# Fitting an antibody to a Mucilaginibacter anti-sigma B factor antagonist

How can a binder cover a greasy patch bordered by positive charges? This site on the anti-sigma B factor antagonist from Mucilaginibacter sets helical leucines, valines and isoleucines beside lysines and an arginine, which are costly to take out of water.

Target sequence: MINIYKEDDANLLLNLDIQDANMGHADEFKAELTRLFDTHQRKKLILNFAHVQYIDSSFLGALVSVLKYVISFKSDIVLVGLRKDIHNLFALIRLDKVFKIYENFNEALA

Starting antibody Fv: VH: QVQLQESGPGLVKPSQTLSLTCSFSGFSLNTKGVELGWIRQPSGKGLEWLAHIEWDDEIFYNPSLKSRLTISKDTSKNQVSLKITSVTAADTAVYFCARSQGPFFGLDSWGQGTLVTVSS VL: DIQMTQSTSSLSASVGDRVTITCRASQSIISFLNWYQQKPGKAVKLLIYWAWDLQSGVPSRFSGSGSGTDYTLTISSLQQEDFATYFCQQALGGPQTFGQGTKLEIK

Computed backbone of the complex, before any changes:
Amino acid sequence: MINIYKEDDANLLLNLDIQDANMGHADEFKAELTRLFDTHQRKKLILNFAHVQYIDSSFLGALVSVLKYVISFKSDIVLVGLRKDIHNLFALIRLDKVFKIYENFNEALA
Amino acid sequence: QVQLQESGPGLVKPSQTLSLTCSFSGFSLNTKGVELGWIRQPSGKGLEWLAHIEWDDEIFYNPSLKSRLTISKDTSKNQVSLKITSVTAADTAVYFCARSQGPFFGLDSWGQGTLVTVSS
Amino acid sequence: DIQMTQSTSSLSASVGDRVTITCRASQSIISFLNWYQQKPGKAVKLLIYWAWDLQSGVPSRFSGSGSGTDYTLTISSLQQEDFATYFCQQALGGPQTFGQGTKLEIK
């Protein structure tokens, strides 16, 4: 469900290839994102949400869990491409204060 | 070293406005992620969160008290104030201010609290 | 409006006991949960943040666990200084809430 778009010396740029980020995907997402982090030199993850149309609390919990893990290695998860309604959900539950959020990969790399 | 100190009137009559001030040192409210909030505790009861203000000026209120609460900050004086209008005996409590460094962090610094009694 | 419930209002235990205190949220709070200790005449003290991270200066006998709606604070070997009231708090929403508190008393 996670495809590598690009990799440079400091960043691993990933596309999240699902539309419904729900409980049915949460455990697989957590395992796959953690594996990609661990096998790509623990680089900063830049995760593109452009295809995601729906997200629930189980998927959010998985995402926050991986963030906590990567922060322990002094790394980060950066989000790009959130649809407006999903961005508004992040703001409502203050996840916009937890994640760095940009419009696209180019802005996240600047 | 982080320090917070509450000040308030001690005694307030019913129907008046309660005004509280939190004076702090050792940090800035402009530091990204910083939150400063107000919590109260009636005698023998639990902690009730009232309001907080964030580094980016976003404000949140306890929904059950929202119409009576006003929080504000004065960054130049290192102060945050809380007003509670139309007080009753139910507002008698110890009032605390406390700081967080962000949503991933707890309220890691608390004042000692100030007792406010609402009595005729 | 995320409600936090600590179902046990008081607990009696002896020095050396393992103690668990539970906290339940009315909806998932995705590990945005903190634990506090309050002793009479002392400032409220943060023990655990983000469900299981130990605050600096807190003894390692304290630990947190849980996920979703159900969280626990554990004291692995109770000490004399641990008699206090313990509160959980959710920090997910803009409006935040505390549990009712659990008072820990010596037997």
């Amino acid at each position: 469900m996670i495809n590598i778009y690009k990799e440079d010396d400091a960043n691993l740029l990933l596309n999240l290839d699902i539309q419904d980020a729900n409980m049915g995907h949460a455990d697989e997402f957590k395992a796959e994102l953690t594996r990609l982090f661990d096998t790509h030199q623990r680089k900063k993850l830049i995760l593109n949400f452009a295809h995601v149309q729906y997200i629930d609390s189980s998927f959010l919990g998985a995402l926050v869990s991986v963030l906590k893990y990567v922060i322990s290695f002094k790394s980060d998860i950066v989000l790009v491409g959130l649809r407006k309604d999903i961005h508004n959900l992040f703001a409502l539950i203050r996840l916009d204060k937890v994640f760095k959020i940009y419009e696209n990969f180019n802005e996240a790399l600047a | 070293q982080v320090q917070l100190q509450e000040s308030g009137p001690g005694l307030v009559k019913p129907s008046q406005t309660l005004s509280l001030t939190c004076s702090f040192s050792g940090f800035s409210l402009n530091t990204k992620g910083v939150e400063l909030g107000w919590i109260r505790q009636p005698s023998g009861k639990g902690l009730e969160w009232l309001a907080h203000i964030e580094w980016d000026d976003e404000i949140f209120y306890n929904p059950s008290l929202k119409s009576r609460l006003t929080i504000s900050k004065d960054t130049s004086k290192n102060q945050v104030s809380l007003k509670i209008t139309s007080v009753t005996a139910a507002d008698t409590a110890v009032y605390f201010c406390a700081r967080s460094q962000g949503p991933f962090f707890g309220l890691d610094s608390w004042g000692q609290g100030t007792l406010v009694t609402v009595s005729s | 409006d995320i409600q936090m419930t600590q179902s046990t209002s008081s607990l009696s235990a002896s020095v050396g006991d393992r103690v668990t205190i539970t906290c339940r949220a009315s909806q998932s709070i995705i590990s945005f949960l903190n634990w506090y200790q309050q002793k009479p005449g002392k400032a409220v003290k943060l023990l655990i943040y983000w469900a299981w991270d130990l605050q600096s200066g807190v003894p390692s006998r304290f630990s947190g666990s849980g996920s979703g709606t159900d969280y626990t604070l554990t004291i692995s070997s109770l000490q004399q200084e641990d008699f206090a009231t313990y509160f959980c708090q959710q920090a997910l929403g803009g409006p935040q809430t505390f549990g009712q508190g659990t008072k820990l008393e010596i037997k």

Numbering runs sequentially along each chain, with binder residues marked VH or VL. Every structure and every effect on binding here is computed, not measured. Each round mutates the reference, meaning the best design so far.

## Round 1: VH E35A, P103K, F104Q and VL Q96Y

VH Glu35 forms a salt bridge with target Arg94, which VL Gln96 grazes. VH Pro103 touches target Lys97 and Val98, and VH Phe104 touches target Leu67 and Val98. What would you anticipate from these mutations?

Result: A predicted decline, so the starting design stays. The variant cannot be placed reliably on the target, leaving the cause unknown.

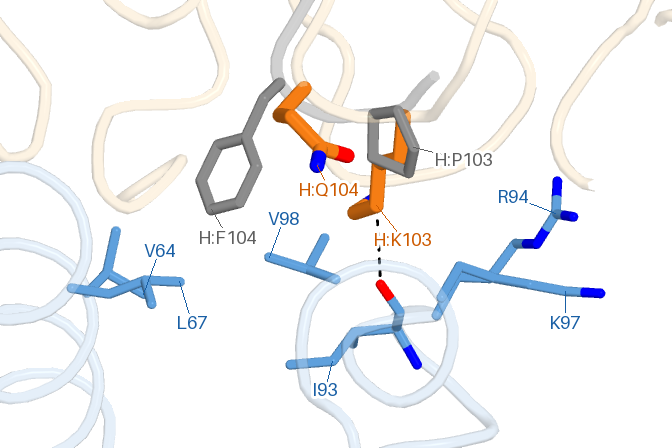
VH P103K and F104Q near target Leu67, Lys97 and Val98, with old side chains gray, new ones orange and target residues blue. The close-ups each come from a single predicted structure, whose polar contacts are dashed; a bond that most other predictions lack is treated as absent in the text.

## Round 2: VH E54D and VL G93E

VH Glu54 pairs with target Arg94 and Lys97, while VL Gly93 makes a backbone hydrogen bond with that arginine. Would these mutations strengthen the grip?

Result: No, the predicted grip is far weaker. No trustworthy structure emerges, so neither the shortened acid nor the lost glycine can be singled out.

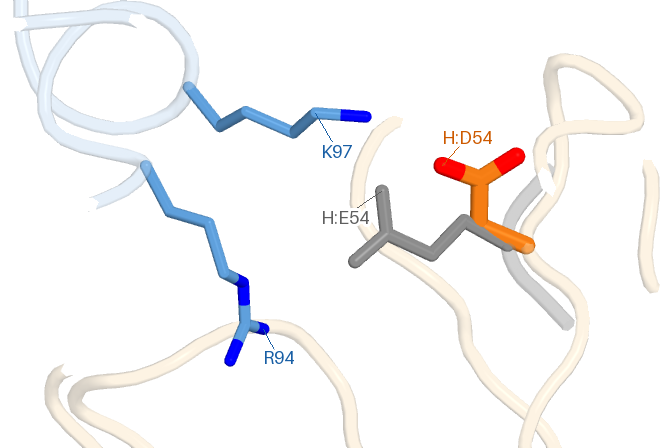
VH E54D laid onto the reference's pose, beside target Arg94 and Lys97.

## Round 3: VH K32E, E35L, P103S and VL S31L

VH Glu35 pairs with target Arg94, and VH Pro103 rests against target Lys97 and Val98. VH Lys32 and VL Ser31 make no lasting contact. What do these mutations do to affinity?

Result: They greatly raise predicted affinity, and this variant becomes the reference. VL Leu31 lies against target Val64 and Ser65, while the new VH residues have no stable target partners. VH Glu58 gains target Arg94, VL Ile30 gains target Ser57, and VL Trp50 gains target Ile71. VH Trp55 loses target Lys97, and VH Phe104 loses target Leu67. Broader hydrophobic coverage by VL may explain the gain, though no mutation is isolated.

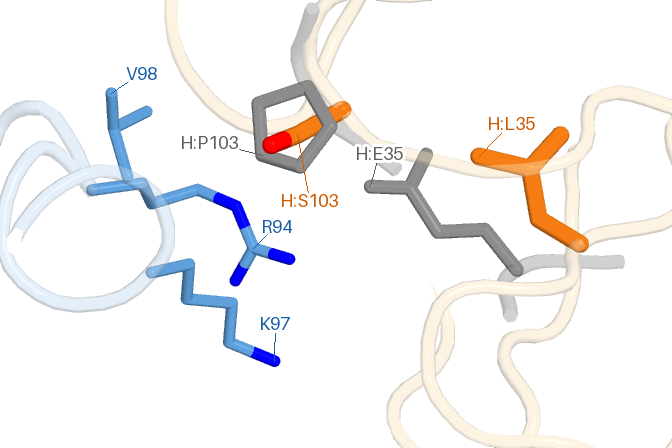
VH P103S and E35L with target Arg94, Lys97 and Val98.

## Round 4: VH F104L and VL F32W

VH Phe104 touches target Val98, and VL Phe32 nestles among target Val64, Leu95 and Val98. Imagine a binder differing only by these mutations. How would its affinity compare?

Result: Far lower predicted affinity than the reference. VH Leu104 reaches target Val64 and Val98, while VL Trp32 sits against target Ile93 and Leu95. VL Ile30 and Leu31 both lose contacts, suggesting that the larger ring disturbs its loop.

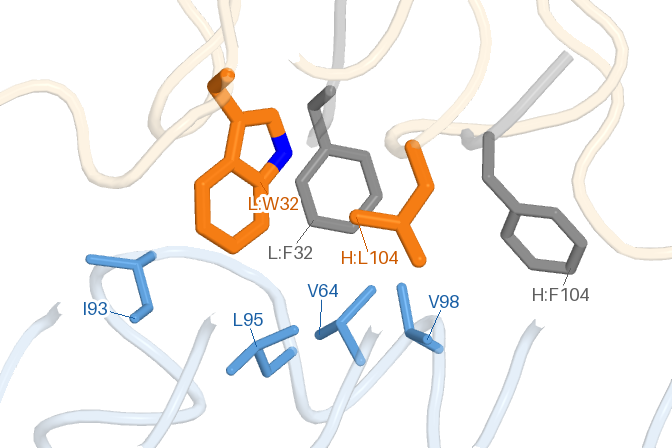
VH F104L and VL F32W with target Val64, Ile93, Leu95 and Val98.

## Round 5: VH G33D and VL W52D

VH Gly33 has no persistent target contact, and VL Trp52 leans on target Lys68. With both mutated, would you call the binder stronger or weaker?

Result: Stronger, by prediction, and both mutations carry forward. VL Asp52 forms a salt bridge with target Lys68, whose charge plausibly suits a carboxylate better than a ring. VH Asp33 finds no partner but might contribute longer-range attraction.

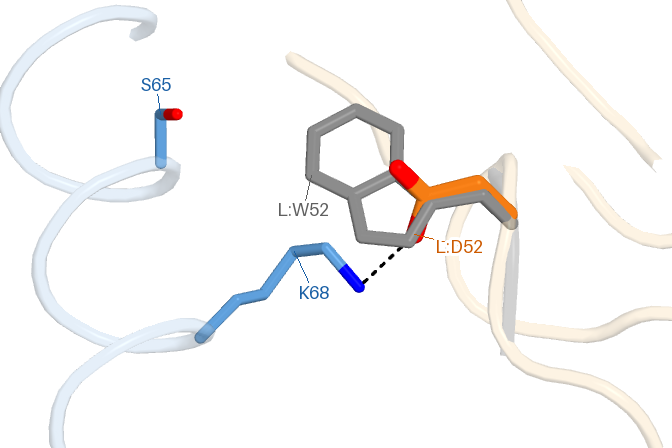
VL W52D with target Ser65 and Lys68.

## Round 6: VL F32I

VL Phe32 contacts target Val64, Leu95 and Val98. Does the F32I variant outperform the reference?

Result: No, it is predicted to underperform. VL Ile32 only brushes target Leu95, although VL Trp50 gains target Val98 and VL Leu92 gains target Ile93. The phenyl ring apparently fills space that a shorter, branched side chain cannot.

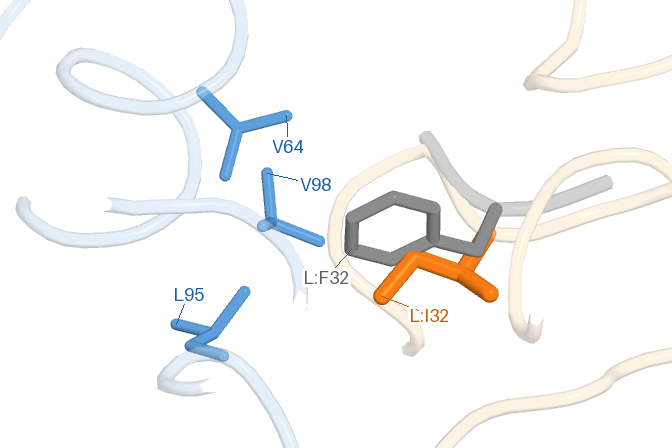
VL F32I with target Val64, Leu95 and Val98.

## Round 7: VH V34M

VH Val34, in its chain's first binding loop, makes no sustained target contact. If you tried V34M, what would you anticipate?

Result: Essentially no predicted change, so the reference stays. Methionine does not engage the target either, which probably explains the indifference.

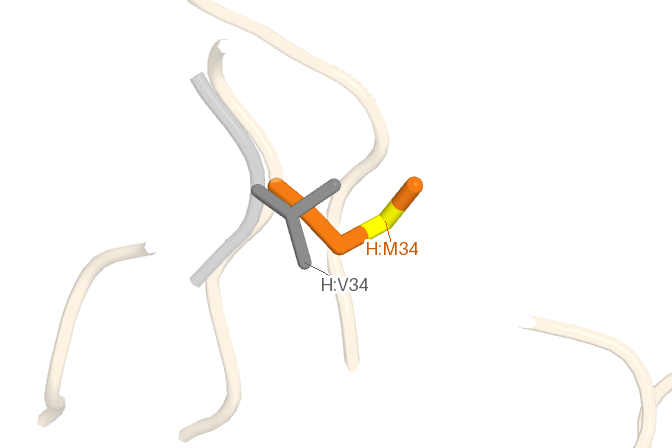
VH V34M, with no target residue close enough to draw.

## Round 8: VL I30L, L31W, W50R and D52S

VL Ile30 covers target Ser57, Leu60, Gly61 and Leu95, and VL Leu31 covers target Val64 and Ser65. VL Trp50 spans target Leu67, Lys68 and Ile71, while VL Asp52 pairs with that lysine. Would these mutations strengthen the grip?

Result: No, they greatly weaken the modelled grip. VL Leu30 touches only target Val64, although VL Trp31 extends to target Lys68. VL Arg50 retains only the lysine, including a backbone hydrogen bond, and VL Ser52 offers it a hydrogen bond in place of a salt bridge. Lost packing and poorer charge matching probably both matter.

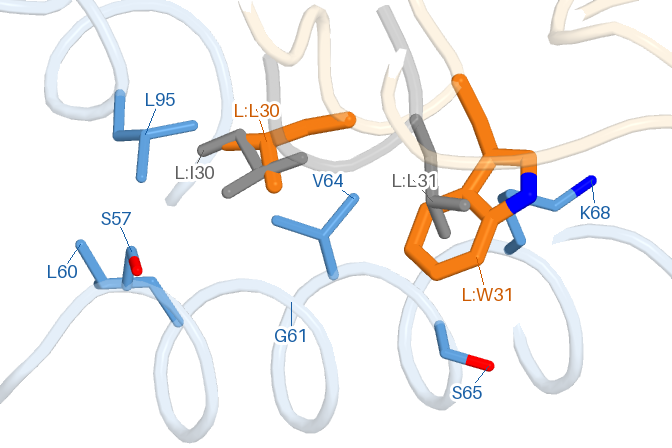
VL I30L and L31W with target Ser57, Leu60, Val64, Lys68 and Leu95.

## Round 9: VH F104Q

VH Phe104, in its chain's third binding loop, rests on target Val98. What does F104Q do to affinity?

Result: Nothing meaningful; predicted affinity holds steady and the reference stays. Glutamine makes no lasting contact, but VH Ser103 picks up target Val98 and VH Glu54 pairs with target Lys97. The ring appears dispensable.

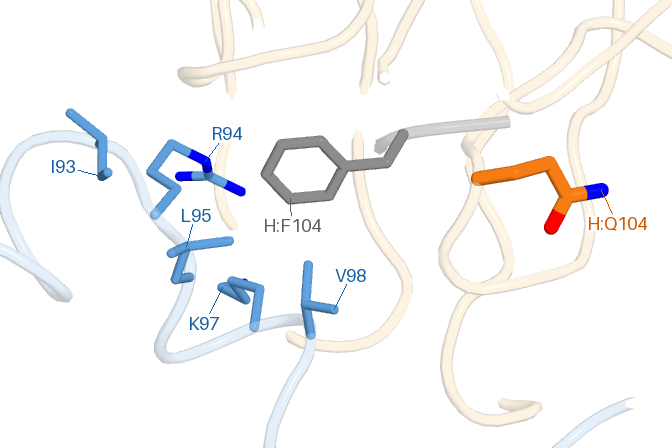
VH F104Q near target Arg94, Lys97 and Val98.

## Round 10: VH E54K and VL S28L, I30M, G94E

VH Glu54 pairs with target Arg94, and VL Ile30 covers target Ser57, Leu60, Gly61 and Leu95. VL Ser28 and Gly94 skim target Ser57 and Arg94, respectively. How would this variant's affinity compare?

Result: Far lower computed affinity than the reference. VH Lys54 has no target partner, and VH Asp56 and Glu58 lose their salt bridges. VL Met30 touches target Leu60, Val64 and Leu95, while VL Leu28 and Glu94 stay peripheral. Charge reversal within the acidic cluster is a likely but unproven cause.

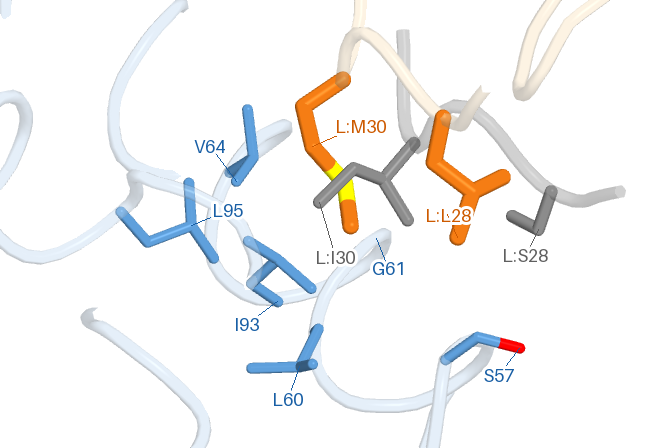
VL I30M and S28L with target Ser57, Leu60, Val64 and Leu95.

## Round 11: VH F104P

VH Phe104 still touches target Val98. With F104P, would you call the binder stronger or weaker?

Result: Stronger in the prediction, making this the reference. Proline has no consistent target contact, while VL Leu92 gains target Ile93. Since glutamine also removes the aromatic ring without helping, proline may act by constraining the loop; the contacts alone do not settle this.

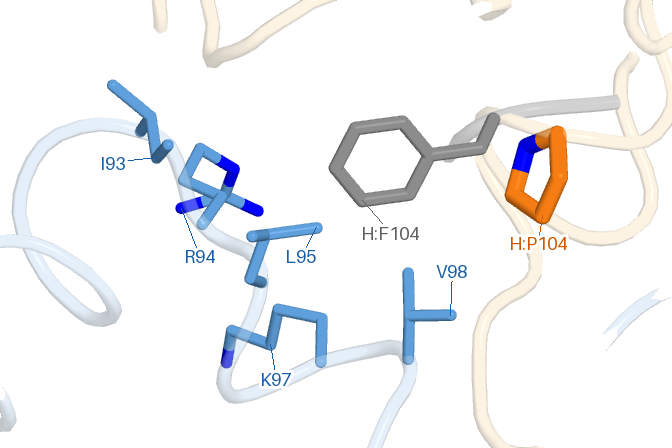
VH F104P near target Ile93, Lys97 and Val98.

## Round 12: VL G93L

VL Gly93 now shares a backbone-to-backbone hydrogen bond with target Ile93. Does G93L outperform the reference?

Result: No, its predicted binding is much poorer. Leucine presses against target Ile93, but the hydrogen bond disappears. A side chain here probably prevents the close approach or backbone shape that glycine allows.

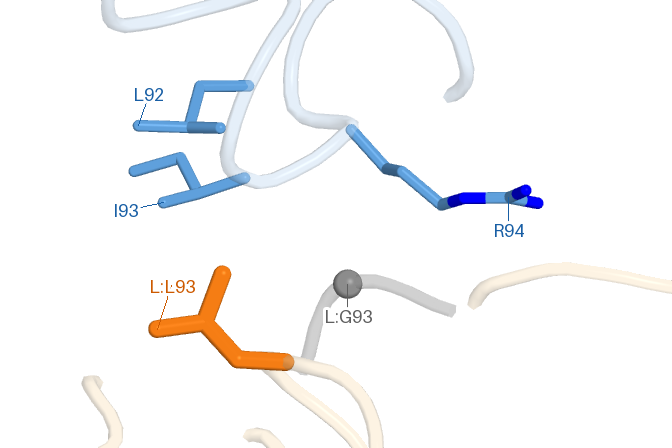
VL G93L with target Leu92, Ile93 and Arg94.

## Round 13: VH E58L and VL D53I

VH Glu58 forms salt bridges with target Arg94 and Lys97, as VL Asp53 does with target Lys68. What would you anticipate from these mutations?

Result: A steep predicted decline. VH Leu58 merely grazes the former partners, and VL Ile53 lies against target Lys68. Nonpolar contact seems a poor substitute for charge pairing, though each mutation's share is unknown.

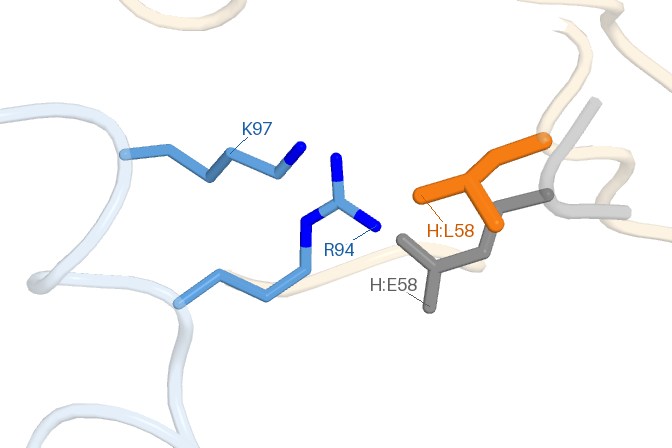
VH E58L with target Arg94 and Lys97.

## Round 14: VL L31I, D52K, L92V and G93D

VL Leu31 touches target Val64 and Ser65, VL Asp52 pairs with target Lys68, and VL Leu92 and Gly93 hold target Ile93. Would these mutations strengthen the grip?

Result: No, the expected grip is far weaker, and the complex's arrangement is uncertain. Losing the glycine is already costly alone, and a lysine facing target Lys68 may add repulsion.

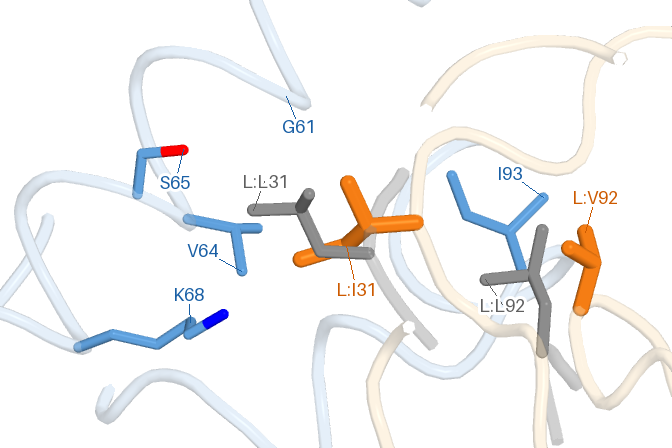
VL L31I and L92V with target Val64, Ser65 and Ile93.

## Round 15: VL I30W, L31F, D52Y and G93D

VL Ile30 and Leu31 cover the target helix between Ser57 and Ser65. VL Asp52 pairs with target Lys68, and VL Gly93 hydrogen-bonds to target Ile93. What do these mutations do to affinity?

Result: They sharply lower predicted affinity, leaving no dependable structure. Aromatic crowding, the missing acid and the lost glycine could each contribute.

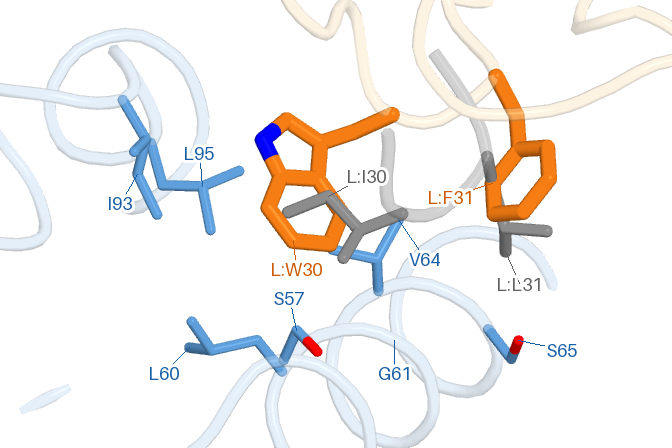
VL I30W and L31F with target Ser57, Leu60, Val64, Ser65 and Leu95.

## Round 16: VL D52E and G94Y

VL Asp52 pairs with target Lys68, and VL Gly94 lightly touches target Arg94. How would a binder with these mutations compare?

Result: Far lower modelled affinity than the reference. VL Glu52 touches target Lys68 without a salt bridge. VL Tyr94 settles against target Arg94, VH Glu54 switches from that arginine to target Lys97, and VL Gly93 loses its hydrogen bond. The longer acid may be misaligned, or tyrosine may crowd the target loop.

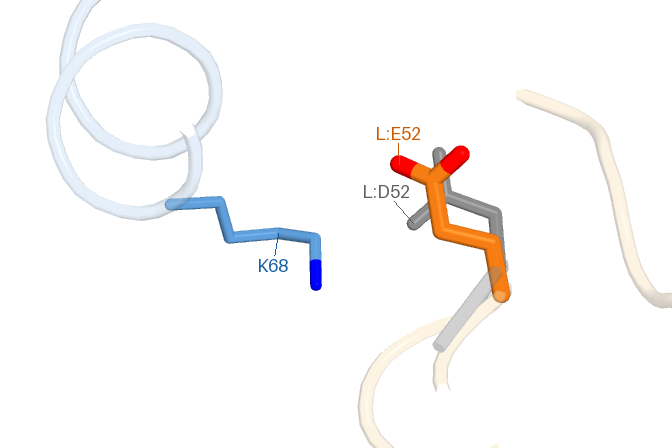
VL D52E with target Lys68.

## Round 17: VH D56Q, F60D and VL L31W, D53Q

VH Asp56 pairs with target Lys97, and VH Phe60 lies against target Arg94. VL Leu31 touches target Val64 and Ser65, and VL Asp53 pairs with target Lys68. Is this variant stronger or weaker?

Result: Much weaker, by prediction. Neutralizing the lysines' partners is a plausible cause, but the binder's placement is too uncertain to tell.

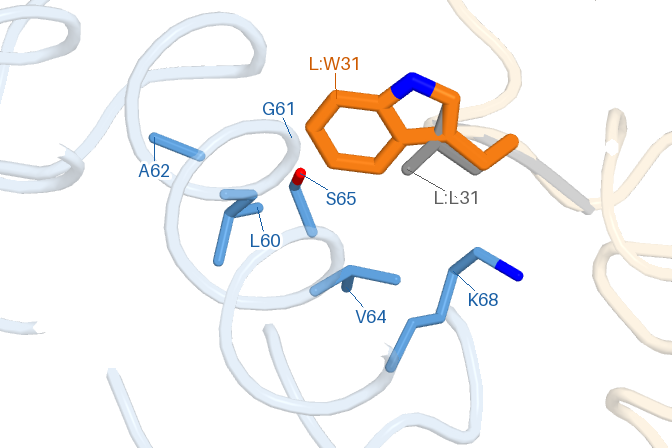
VL L31W laid onto the reference's pose, near target Val64, Ser65 and Lys68.

## Round 18: VH D56Y and VL L31E

VH Asp56 pairs with target Lys97, while VL Leu31 covers target Val64 and Ser65. Does this variant outperform the reference?

Result: No, it is predicted to underperform by a wide margin. VH Tyr56 loses hold of the target. VL Glu31 turns to target Lys68, while VL Asp53 loses its bridge there and VL Gly93 loses its hydrogen bond. The new acid seems to compete for an already paired lysine at the expense of packing.

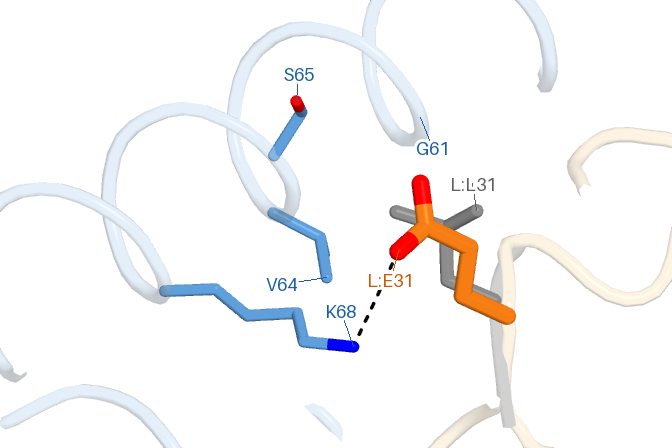
VL L31E with target Gly61, Val64, Ser65 and Lys68.

## The final design and what this target wants

The best design comes from round 11 and is predicted to bind far better than the start. It carries VH K32E, G33D, E35L, P103S and F104P, with VL S31L and W52D.

Final sequence: VH: QVQLQESGPGLVKPSQTLSLTCSFSGFSLNTEDVLLGWIRQPSGKGLEWLAHIEWDDEIFYNPSLKSRLTISKDTSKNQVSLKITSVTAADTAVYFCARSQGSPFGLDSWGQGTLVTVSS VL: DIQMTQSTSSLSASVGDRVTITCRASQSIILFLNWYQQKPGKAVKLLIYWADDLQSGVPSRFSGSGSGTDYTLTISSLQQEDFATYFCQQALGGPQTFGQGTKLEIK

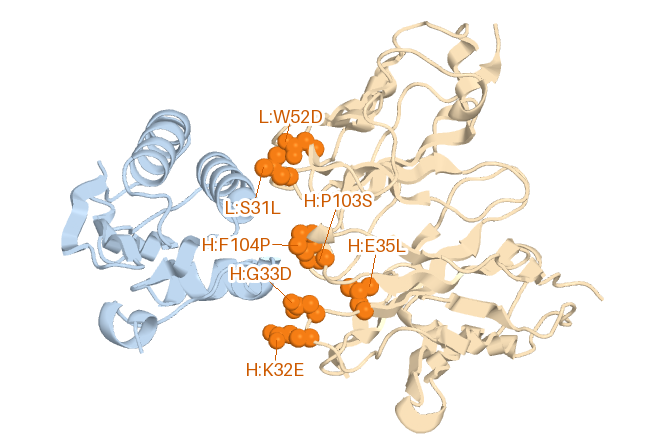
The final complex, with the target pale blue, the binder pale orange and side chains that differ from the start as orange spheres.

The predictions favor closely fitted hydrophobic side chains over the target's helices. Aliphatic VL Ile30 and Leu31 and aromatic VL Phe32 and Trp50 together cover target Leu60, Val64, Leu67, Ile71, Leu95 and Val98. Shape counts, since isoleucine cannot stand in for VL Phe32.

Around that patch they favor acids: VL Asp52 and Asp53 for target Lys68, and VH Glu54, Asp56 and Glu58 for target Arg94 and Lys97, with VH Phe60 against the arginine. They also favor glycine at VL 93, which meets target Ile93 backbone to backbone while VL Leu92 rests alongside, and proline at VH 104 despite its lack of steady contact.

They disfavor replacing VL Gly93. On the less specific evidence of combined mutations, they also disfavor neutralizing or reversing those acids and putting bulkier rings at VL 30 to 32.